User: The target is a TfoX/Sxy family protein from Stappia, possibly just one domain of it: MTVGATLEWLSEQLEILGPLRIKRMFGGAGLFASDVMFALEIDGAAYFKVDDATRPDFEAAGSEPFIYRTKVRTVATSYWRVPDHLLDEPDELVEWGGRALAAARREAAAKPAKKRKRKSEE

The starting binder is a nanobody: QVQLQESGGGLVQAGGSLRLSCAASGSIVSKAITTWYRQAPGKQREWVATMLRGGLPTYASSVEGRFTLSRDNAKNTVYLQMNSLKPEDTAVYYCNLKRGRSSYWGQGTQVTVSS

Structure prediction before any mutation:
């Protein structure tokens, strides 16, 4: 399976949200609007960025966060699996993708506070 | 079937404001995704802004903070309020409505911003 193929399909479905760019990354691929990533592909599955405003809808749809595991750590990311029913609902897929982009932009707007917090924790 | 009419374009001085309208002939605006594009002479069409079916707007970085999408479902119309206009905003502005596999375009409205 070609890395990024699911995001290429998703990018075509979401192009109405504006110019999108796919960047391959170790273990997967990311989907960006400008410099903000809002979707992720791991092992052929797509994930949308989620925050407190959008999480209830993902939970209600039975979605789960992507979990990264190492020998020593388990990390739940803020990227949740795109619910399977959206694959057949193109208008709703765009709606959920747009909300993921909005969540990613809210996080990016908070970046200076997060950088200071991370630096002080090291 | 569904017909779109853009209006509200014209000539305005830099720093001025215009409000573009995209009026649909059918009761579609509340059920569709609305997108504004613009195209200057000799350039590729540029995405400007999208209003999701649920009403959430998103904007190109070049217009964010200056342009605002809104809609009036009773009038079947989407609006693009354009403030703090710059000569770089000069273009023909096109409205697109998408519902499912159907996509509808207007004829465009000219916006010209003089320095």
């Amino acid at each position: 399976m070609t890395v990024g193929a699911t995001l290429e399909w998703l990018s075509e479905q979401l192009e109405i949200l504006g110019p999108l760019r796919i960047k391959r990354m170790f273990g997967g691929a990311g989907l960006f609007a400008s410099d903000v990533m809002f979707a992720l592909e791991i092992d052929g599955a797509a994930y949308f960025k989620v925050d407190d405003a959008t999480r209830p809808d993902f939970e209600a749809a039975g979605s789960e966060p992507f979990i990264y595991r190492t020998k020593v750590r388990t990390v739940a990311t803020s990227y949740w699996r795109v619910p399977d029913h959206l694959l057949d609902e193109p208008d709703e897929l765009v709606e959920w993708g747009g909300r993921a982009l909005a969540a990613a932009r809210r996080e990016a707007a908070a970046k200076p506070a997060k950088k200071r917090k991370r630096k002080s924790e090291e | 079937q569904v017909q779109l009419q853009e209006s509200g374009g014209g000539l305005v001085q830099a720093g001025g404001s215009l409000r573009l309208s995209c009026a649909a002939s059918g009761s579609i605006v509340s059920k569709a995704i609305t997108t504004w594009y613009r195209q200057a002479p000799g350039k590729q069409r540029e995405w400007v802004a999208t209003m999701l079916r649920g009403g959430l707007p998103t904007y190109a970085s070049s217009v964010e903070g200056r342009f605002t999408l809104s809609r009036d479902n009773a009038k079947n119309t989407v609006y693009l309020q354009m403030n703090s206009l710059k000569p770089e905003d000069t273009a023909v502005y096109y409205c697109n409505l998408k519902r499912g596999r159907s996509s509808y375009w207007g004829q465009g409205t000219q916006v010209t911003v003089s320095s």

Where do they meet?

Model: The site comprises target residues I16 to P19 and a helical stretch from P90 to R105, offering hydrophobic patches, the acidic D91, E92 and E95, and the basic R99 and R105. Numbering is sequential along each chain, with no antibody scheme. All structures and effects here are computed from models of the interface, and none is measured.

User: Call the best binder so far the parent, and make each replacement in it. Say whether T58N raises binding.

Model: It does, in the prediction. In CDR2, threonine hydrogen-bonds to target R105. Asparagine keeps that bond and adds one to the backbone of target L17, probably because its longer amide can both donate and accept. This candidate becomes the parent.

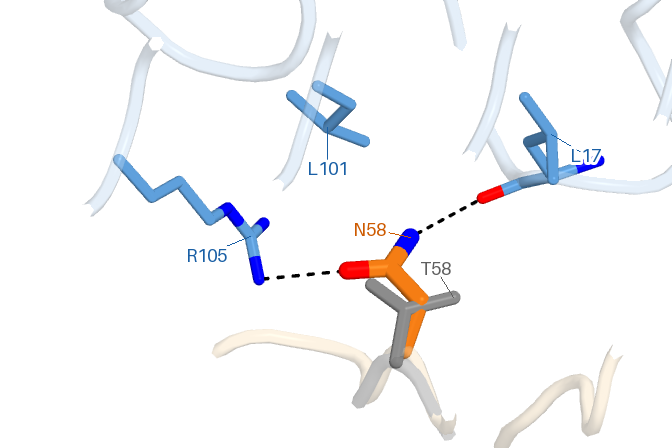
T58N beside target L17, L101 and R105, with the old side chain gray, the new one orange and target residues blue. Here and below, any dashes link polar atoms that lie close in one sampled model; only those that persist from model to model count as bonds in the text.

User: Could G100L cost the binder some of its grip on the target?

Model: Yes, the predicted grip loosens. This CDR3 position keeps its backbone hydrogen bond to target D91, and binder R101 gains contact with target P90, so the contacts don't explain the loss. The loop may need glycine's flexibility.

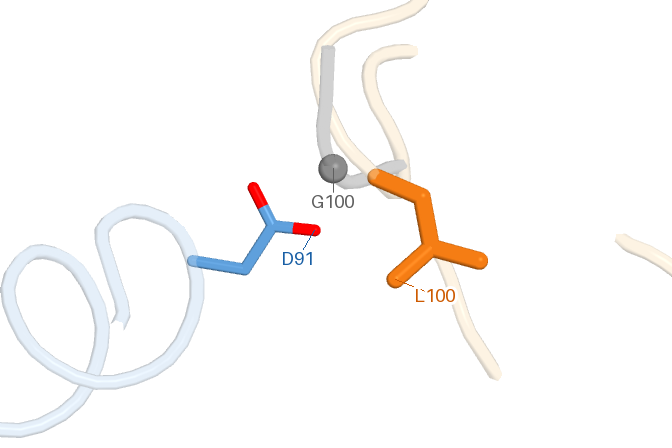
G100L beside target D91.

User: Could you give me your best estimate of whether I33W+R53Y strengthens, weakens or preserves binding?

Model: Weakens it greatly, by this estimate, leaving no reliable binding arrangement. In the parent, CDR1's I33 rests against target I16 and V94, while CDR2's R53 lies against target D91 and bonds through its backbone to E95. Added bulk or lost positive charge could be responsible.

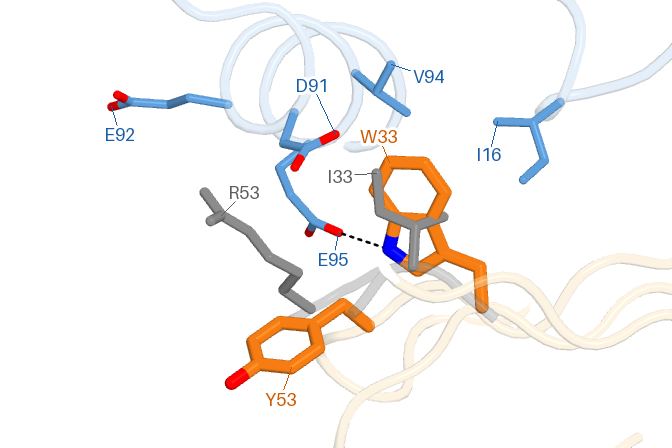
I33W+R53Y beside target I16, D91, E92, V94 and E95.

User: Say whether K98H raises binding.

Model: It doesn't; predicted binding is flat. In CDR3, lysine leans on target I16 and forms a salt bridge with D91. Histidine keeps only the I16 contact, which suggests the bridge is dispensable here. The parent stays.

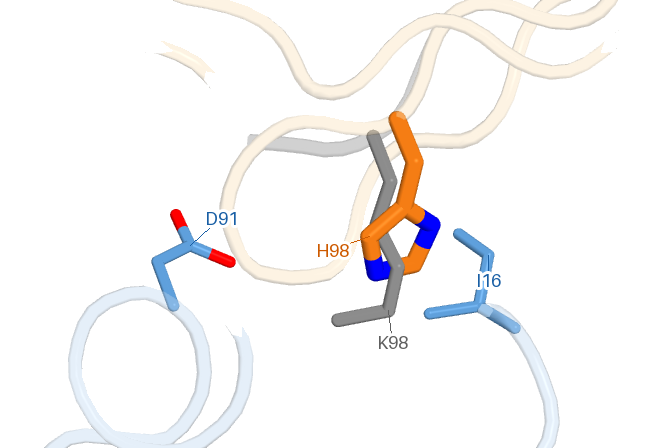
K98H beside target I16 and D91.

User: Could R99K cost the binder some grip?

Model: No, the modelled grip stays about as before. Both basic side chains merely graze target D91 from CDR3. Binder K98 loses its salt bridge, again with little effect, and the parent is kept.

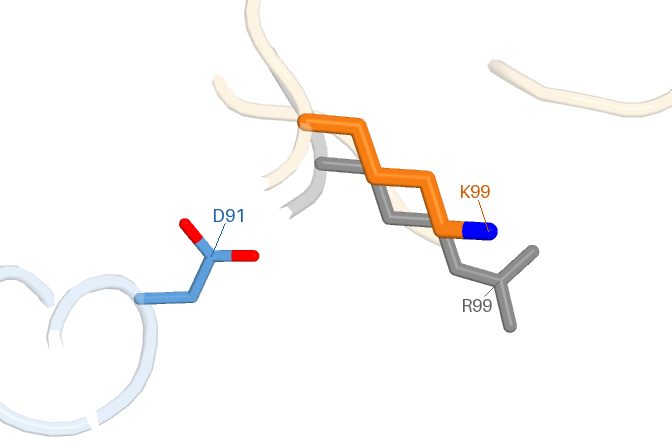
R99K beside target D91.

User: What is your best estimate for R53L+L56F?

Model: Much weaker binding, by this estimate, and no dependable placement on the target. The pair removes a positive charge beside target D91 and enlarges the CDR2 leucine that lies against target R99 and A102. Their effects can't be separated.

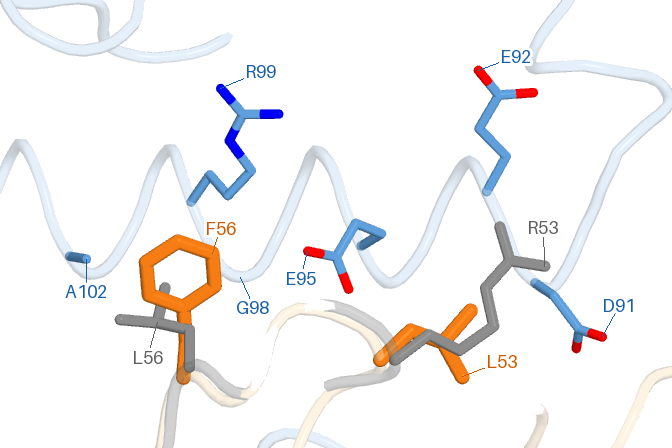
R53L+L56F beside target D91, E92, E95, G98, R99 and A102.

User: Say whether L52H raises binding.

Model: It doesn't; it lowers predicted binding sharply, and the model finds no convincing fit. The CDR2 leucine nestles against target E95 and G98. Because glycine has no side chain, the helix surface is exposed there, and a rigid, polar ring probably suits it poorly.

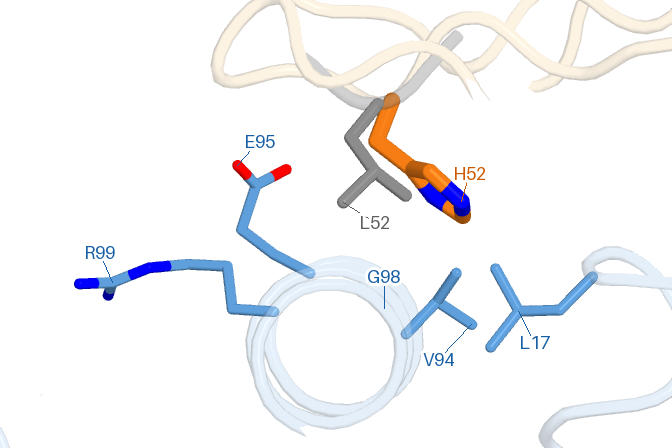
L52H overlaid on the parent's pose, beside target L17, V94, E95, G98 and R99.

User: Could R53P+G100L cost some grip?

Model: Yes, the predicted grip loosens drastically, with no trustworthy pose left. Both positions make backbone hydrogen bonds in the parent, to target E95 and D91 respectively. G100L alone does less harm, so proline likely adds to it, perhaps by constraining CDR2 and removing its backbone NH.

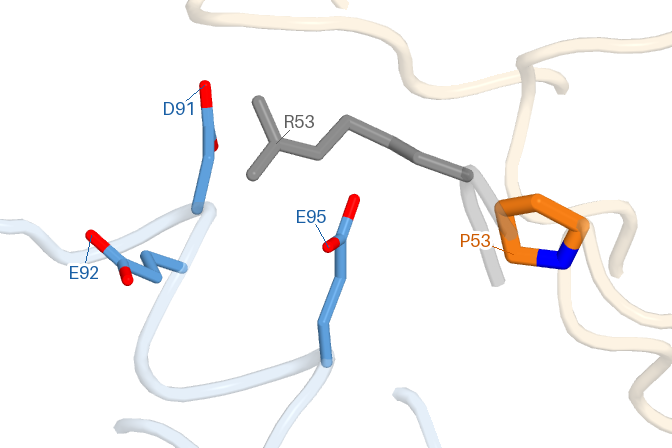
R53P beside target D91, E92 and E95.

User: Would you estimate that G54Y strengthens, weakens or preserves binding?

Model: Weakens it, by this estimate. The CDR2 glycine's backbone hydrogen-bonds to target E95. Tyrosine gives that up, instead lying against E95 and bonding to target E92. A large ring may keep the loop from approaching the helix closely.

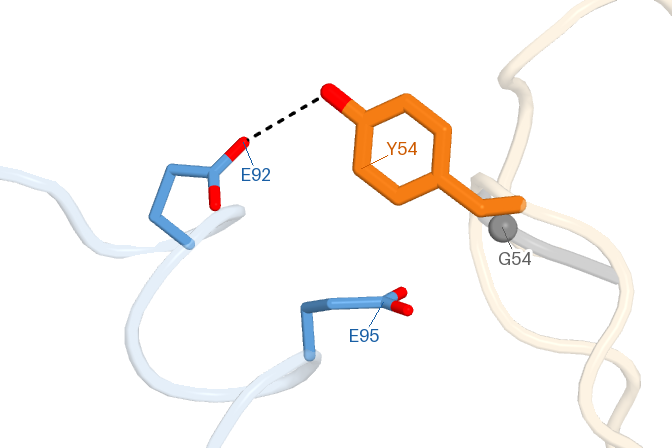
G54Y beside target E92 and E95.

User: Say whether G54H+N58S raises binding.

Model: It doesn't; predicted binding falls steeply and the pose becomes uncertain. Histidine puts a ring where glycine bonds to target E95, and serine may be too short to bridge target L17 and R105 as asparagine does. Either could matter.

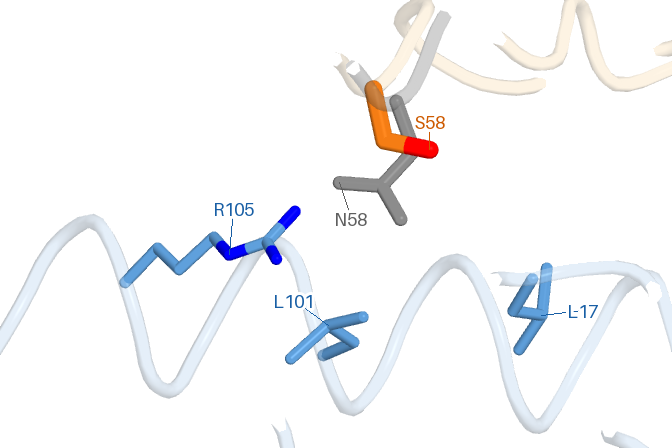
N58S beside target L17, L101 and R105.

User: Could T35Y cost the binder some grip?

Model: Yes, the modelled grip loosens a great deal. At the end of CDR1, threonine only brushes target I16, whereas tyrosine presses against it. Binder W47 and N58 gain contact with target I16 and L17, but binder W47, R53 and L56 lose target P19, D91 and A102, respectively. The ring seems to shift the whole interface.

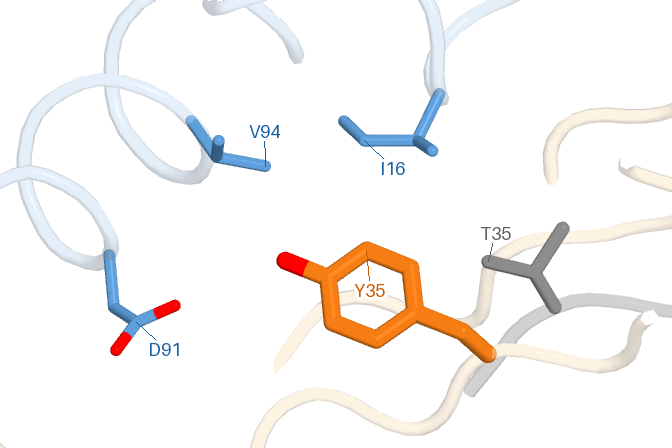
T35Y beside target I16, D91 and V94.

User: What does your best estimate say about I33L?

Model: It weakens binding, by this estimate. Leucine still meets target I16 and V94. Binder Y59 gains a backbone bond to target R105, and binder K98 loses its salt bridge, a loss tolerated earlier. These contacts give no clear cause; isoleucine's branching may simply fit better.

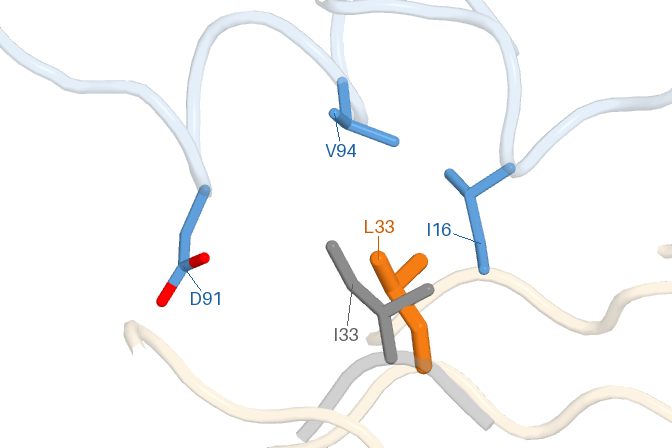
I33L beside target I16, D91 and V94.

User: Say whether L56F+N96T raises binding.

Model: It doesn't; it lowers predicted binding. Phenylalanine fails to hold leucine's contacts with target R99 and A102, and in CDR3 threonine loses asparagine's faint touch on target I16. The first looks the bigger loss, but neither replacement is tested alone.

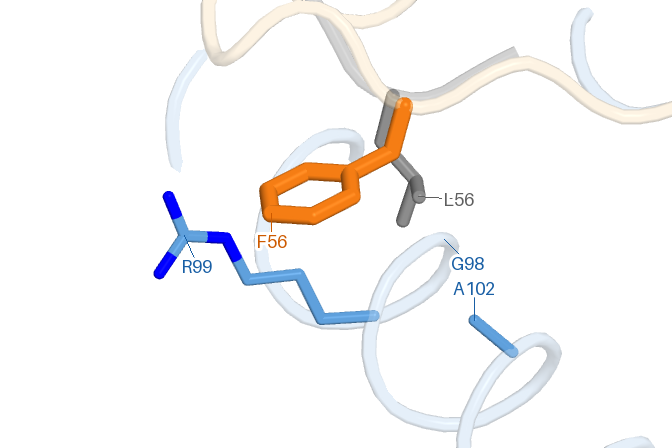
L56F beside target G98, R99 and A102.

User: Could N96E+K98I cost some grip?

Model: Yes, the predicted grip loosens greatly. Glutamate still just skims target I16, and isoleucine keeps its I16 contact but cannot bridge to target D91. Binder R53 switches to a salt bridge with D91 and binder R101 reaches target P90, while binder G54 loses its bond to target E95. Making CDR3 more negative near this acidic surface is a plausible cause.

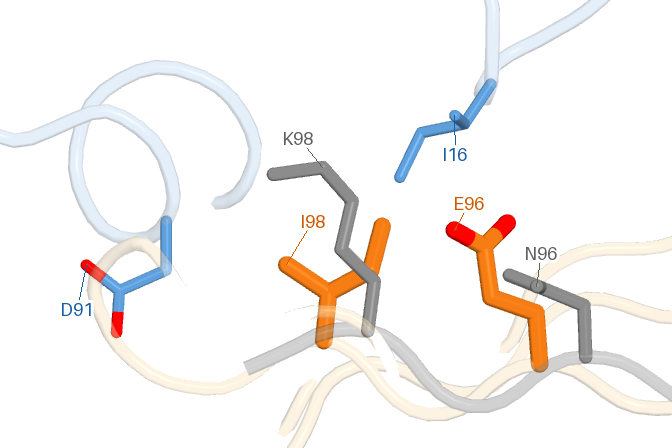
N96E+K98I beside target I16 and D91.

User: Does your best estimate have I33V+R53F strengthening, weakening or preserving binding?

Model: Weakening it severely, by this estimate. The shorter valine keeps target I16 but no longer reaches V94. Phenylalanine rests on target E95, without arginine's backbone bond there or its D91 contact, and binder K98's salt bridge also goes. Both replacements give something up, so neither can be singled out.

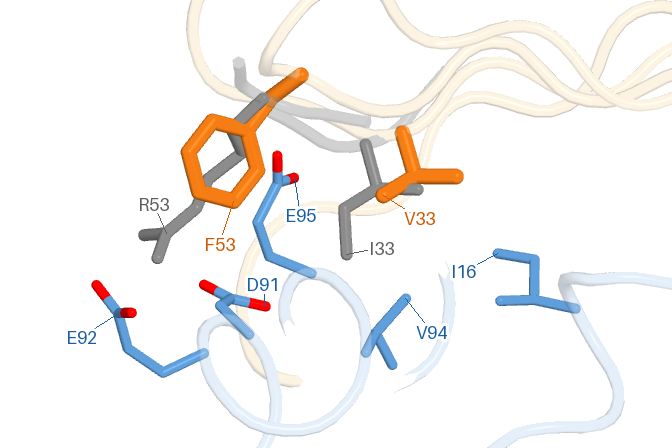
I33V+R53F beside target I16, D91, E92, V94 and E95.

User: Say whether G54S+K98R raises binding.

Model: It does, in the prediction. Serine keeps the backbone bond to target E95 and adds another through its small hydroxyl side chain. Arginine keeps the target I16 contact and D91 salt bridge, and its guanidinium also reaches the backbone of target P90. Binder L56 slips off target A102. Either replacement or both may supply the gain, and this candidate becomes the parent.

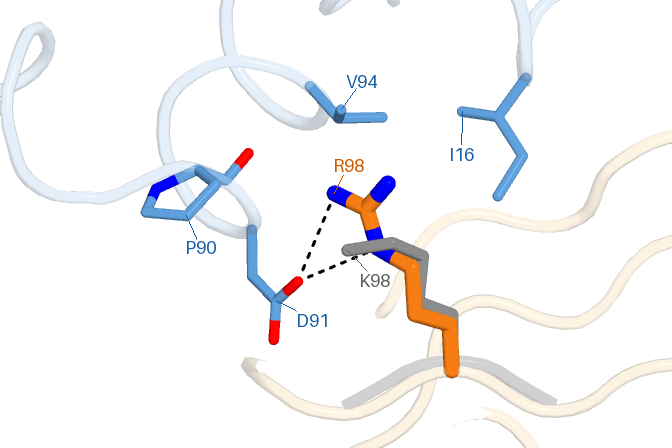
K98R beside target I16, P90, D91 and V94.

User: Could N58T+R98Q cost some grip?

Model: Yes, the modelled grip loosens. Threonine loses the bonds to target L17 and R105, only grazing L17 and L101. Glutamine stays on target I16 but loses the P90 bond and D91 bridge, and binder I33 loses contact with D91. The decline agrees with the earlier benefit of N58, though glutamine may contribute.

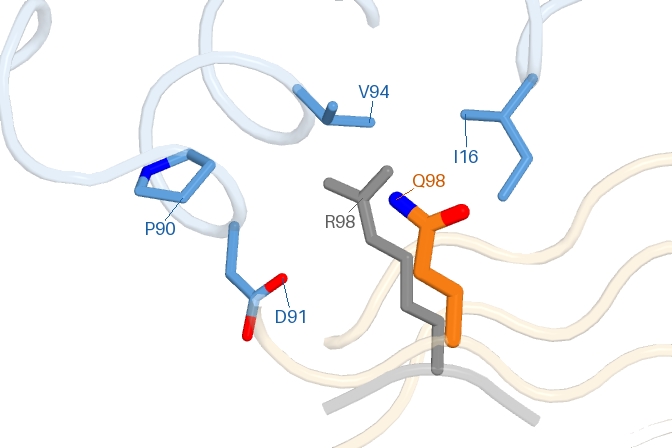
R98Q beside target I16, P90, D91 and V94.

User: What is your best estimate for R98D+G100D?

Model: Far weaker binding, by this estimate. Binder D98 keeps target I16 but loses the links to P90 and D91. Binder D100 retains its backbone bond while placing a negative charge close to target D91. Binder L56 regains target A102, and binder I33 loses D91. Charge repulsion is a likely cause, and the parent stays.

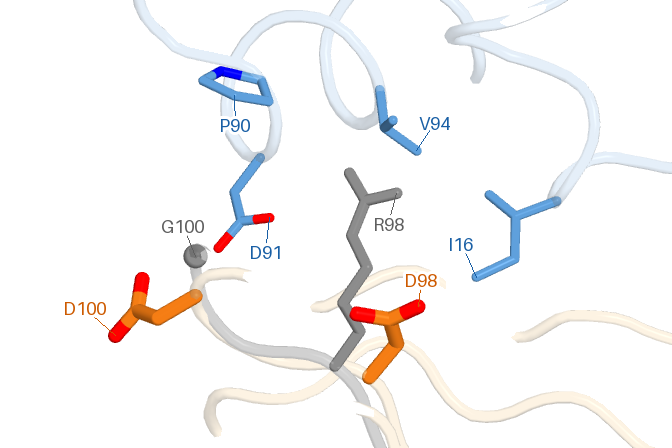
R98D+G100D beside target I16, P90, D91 and V94.

User: Which design comes out best overall?

Model: The one carrying G54S+T58N+K98R, predicted to bind far better than the start, with a confidently modelled interface: QVQLQESGGGLVQAGGSLRLSCAASGSIVSKAITTWYRQAPGKQREWVATMLRSGLPNYASSVEGRFTLSRDNAKNTVYLQMNSLKPEDTAVYYCNLRRGRSSYWGQGTQVTVSS

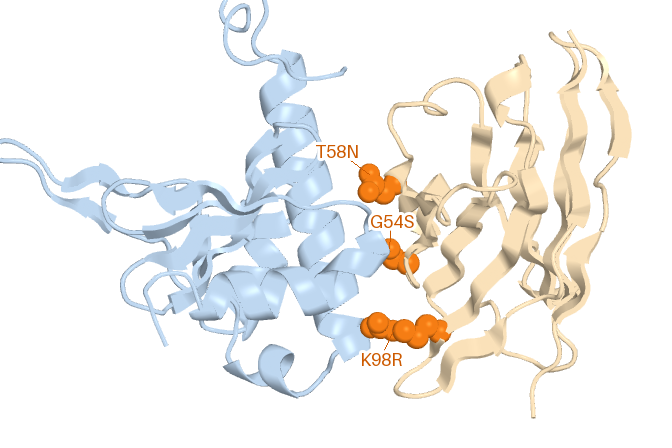
The whole final complex, target pale blue and binder pale orange, with side chains that differ from the start as orange spheres.

User: What does this target want from a binder?

Model: The predictions favor closely fitted aliphatic side chains: binder I33 against target I16 and V94, binder L52 against target V94, E95 and G98, and probably binder L56 against target R99. Binder W47 and T50, never varied, both bond to the backbone of target I16, with W47 also covering L17 to P19.

Around that core, they favor asparagine at binder 58, linking target L17 and R105, and, as a pair, serine at 54 for target E95 and arginine at 98 for target P90 and D91. Binder R53 forms a salt bridge with target E92 in the best design, and every candidate replacing it fares much worse, though always alongside another change. Glycine is preferred at binder 100, whose backbone bonds to target D91.

The predictions argue against rings at binder 35, 52 and 54, and against reshaping I33. Less directly, since the evidence comes from paired replacements, they also disfavor phenylalanine at 56 and acidic CDR3 residues near target D91.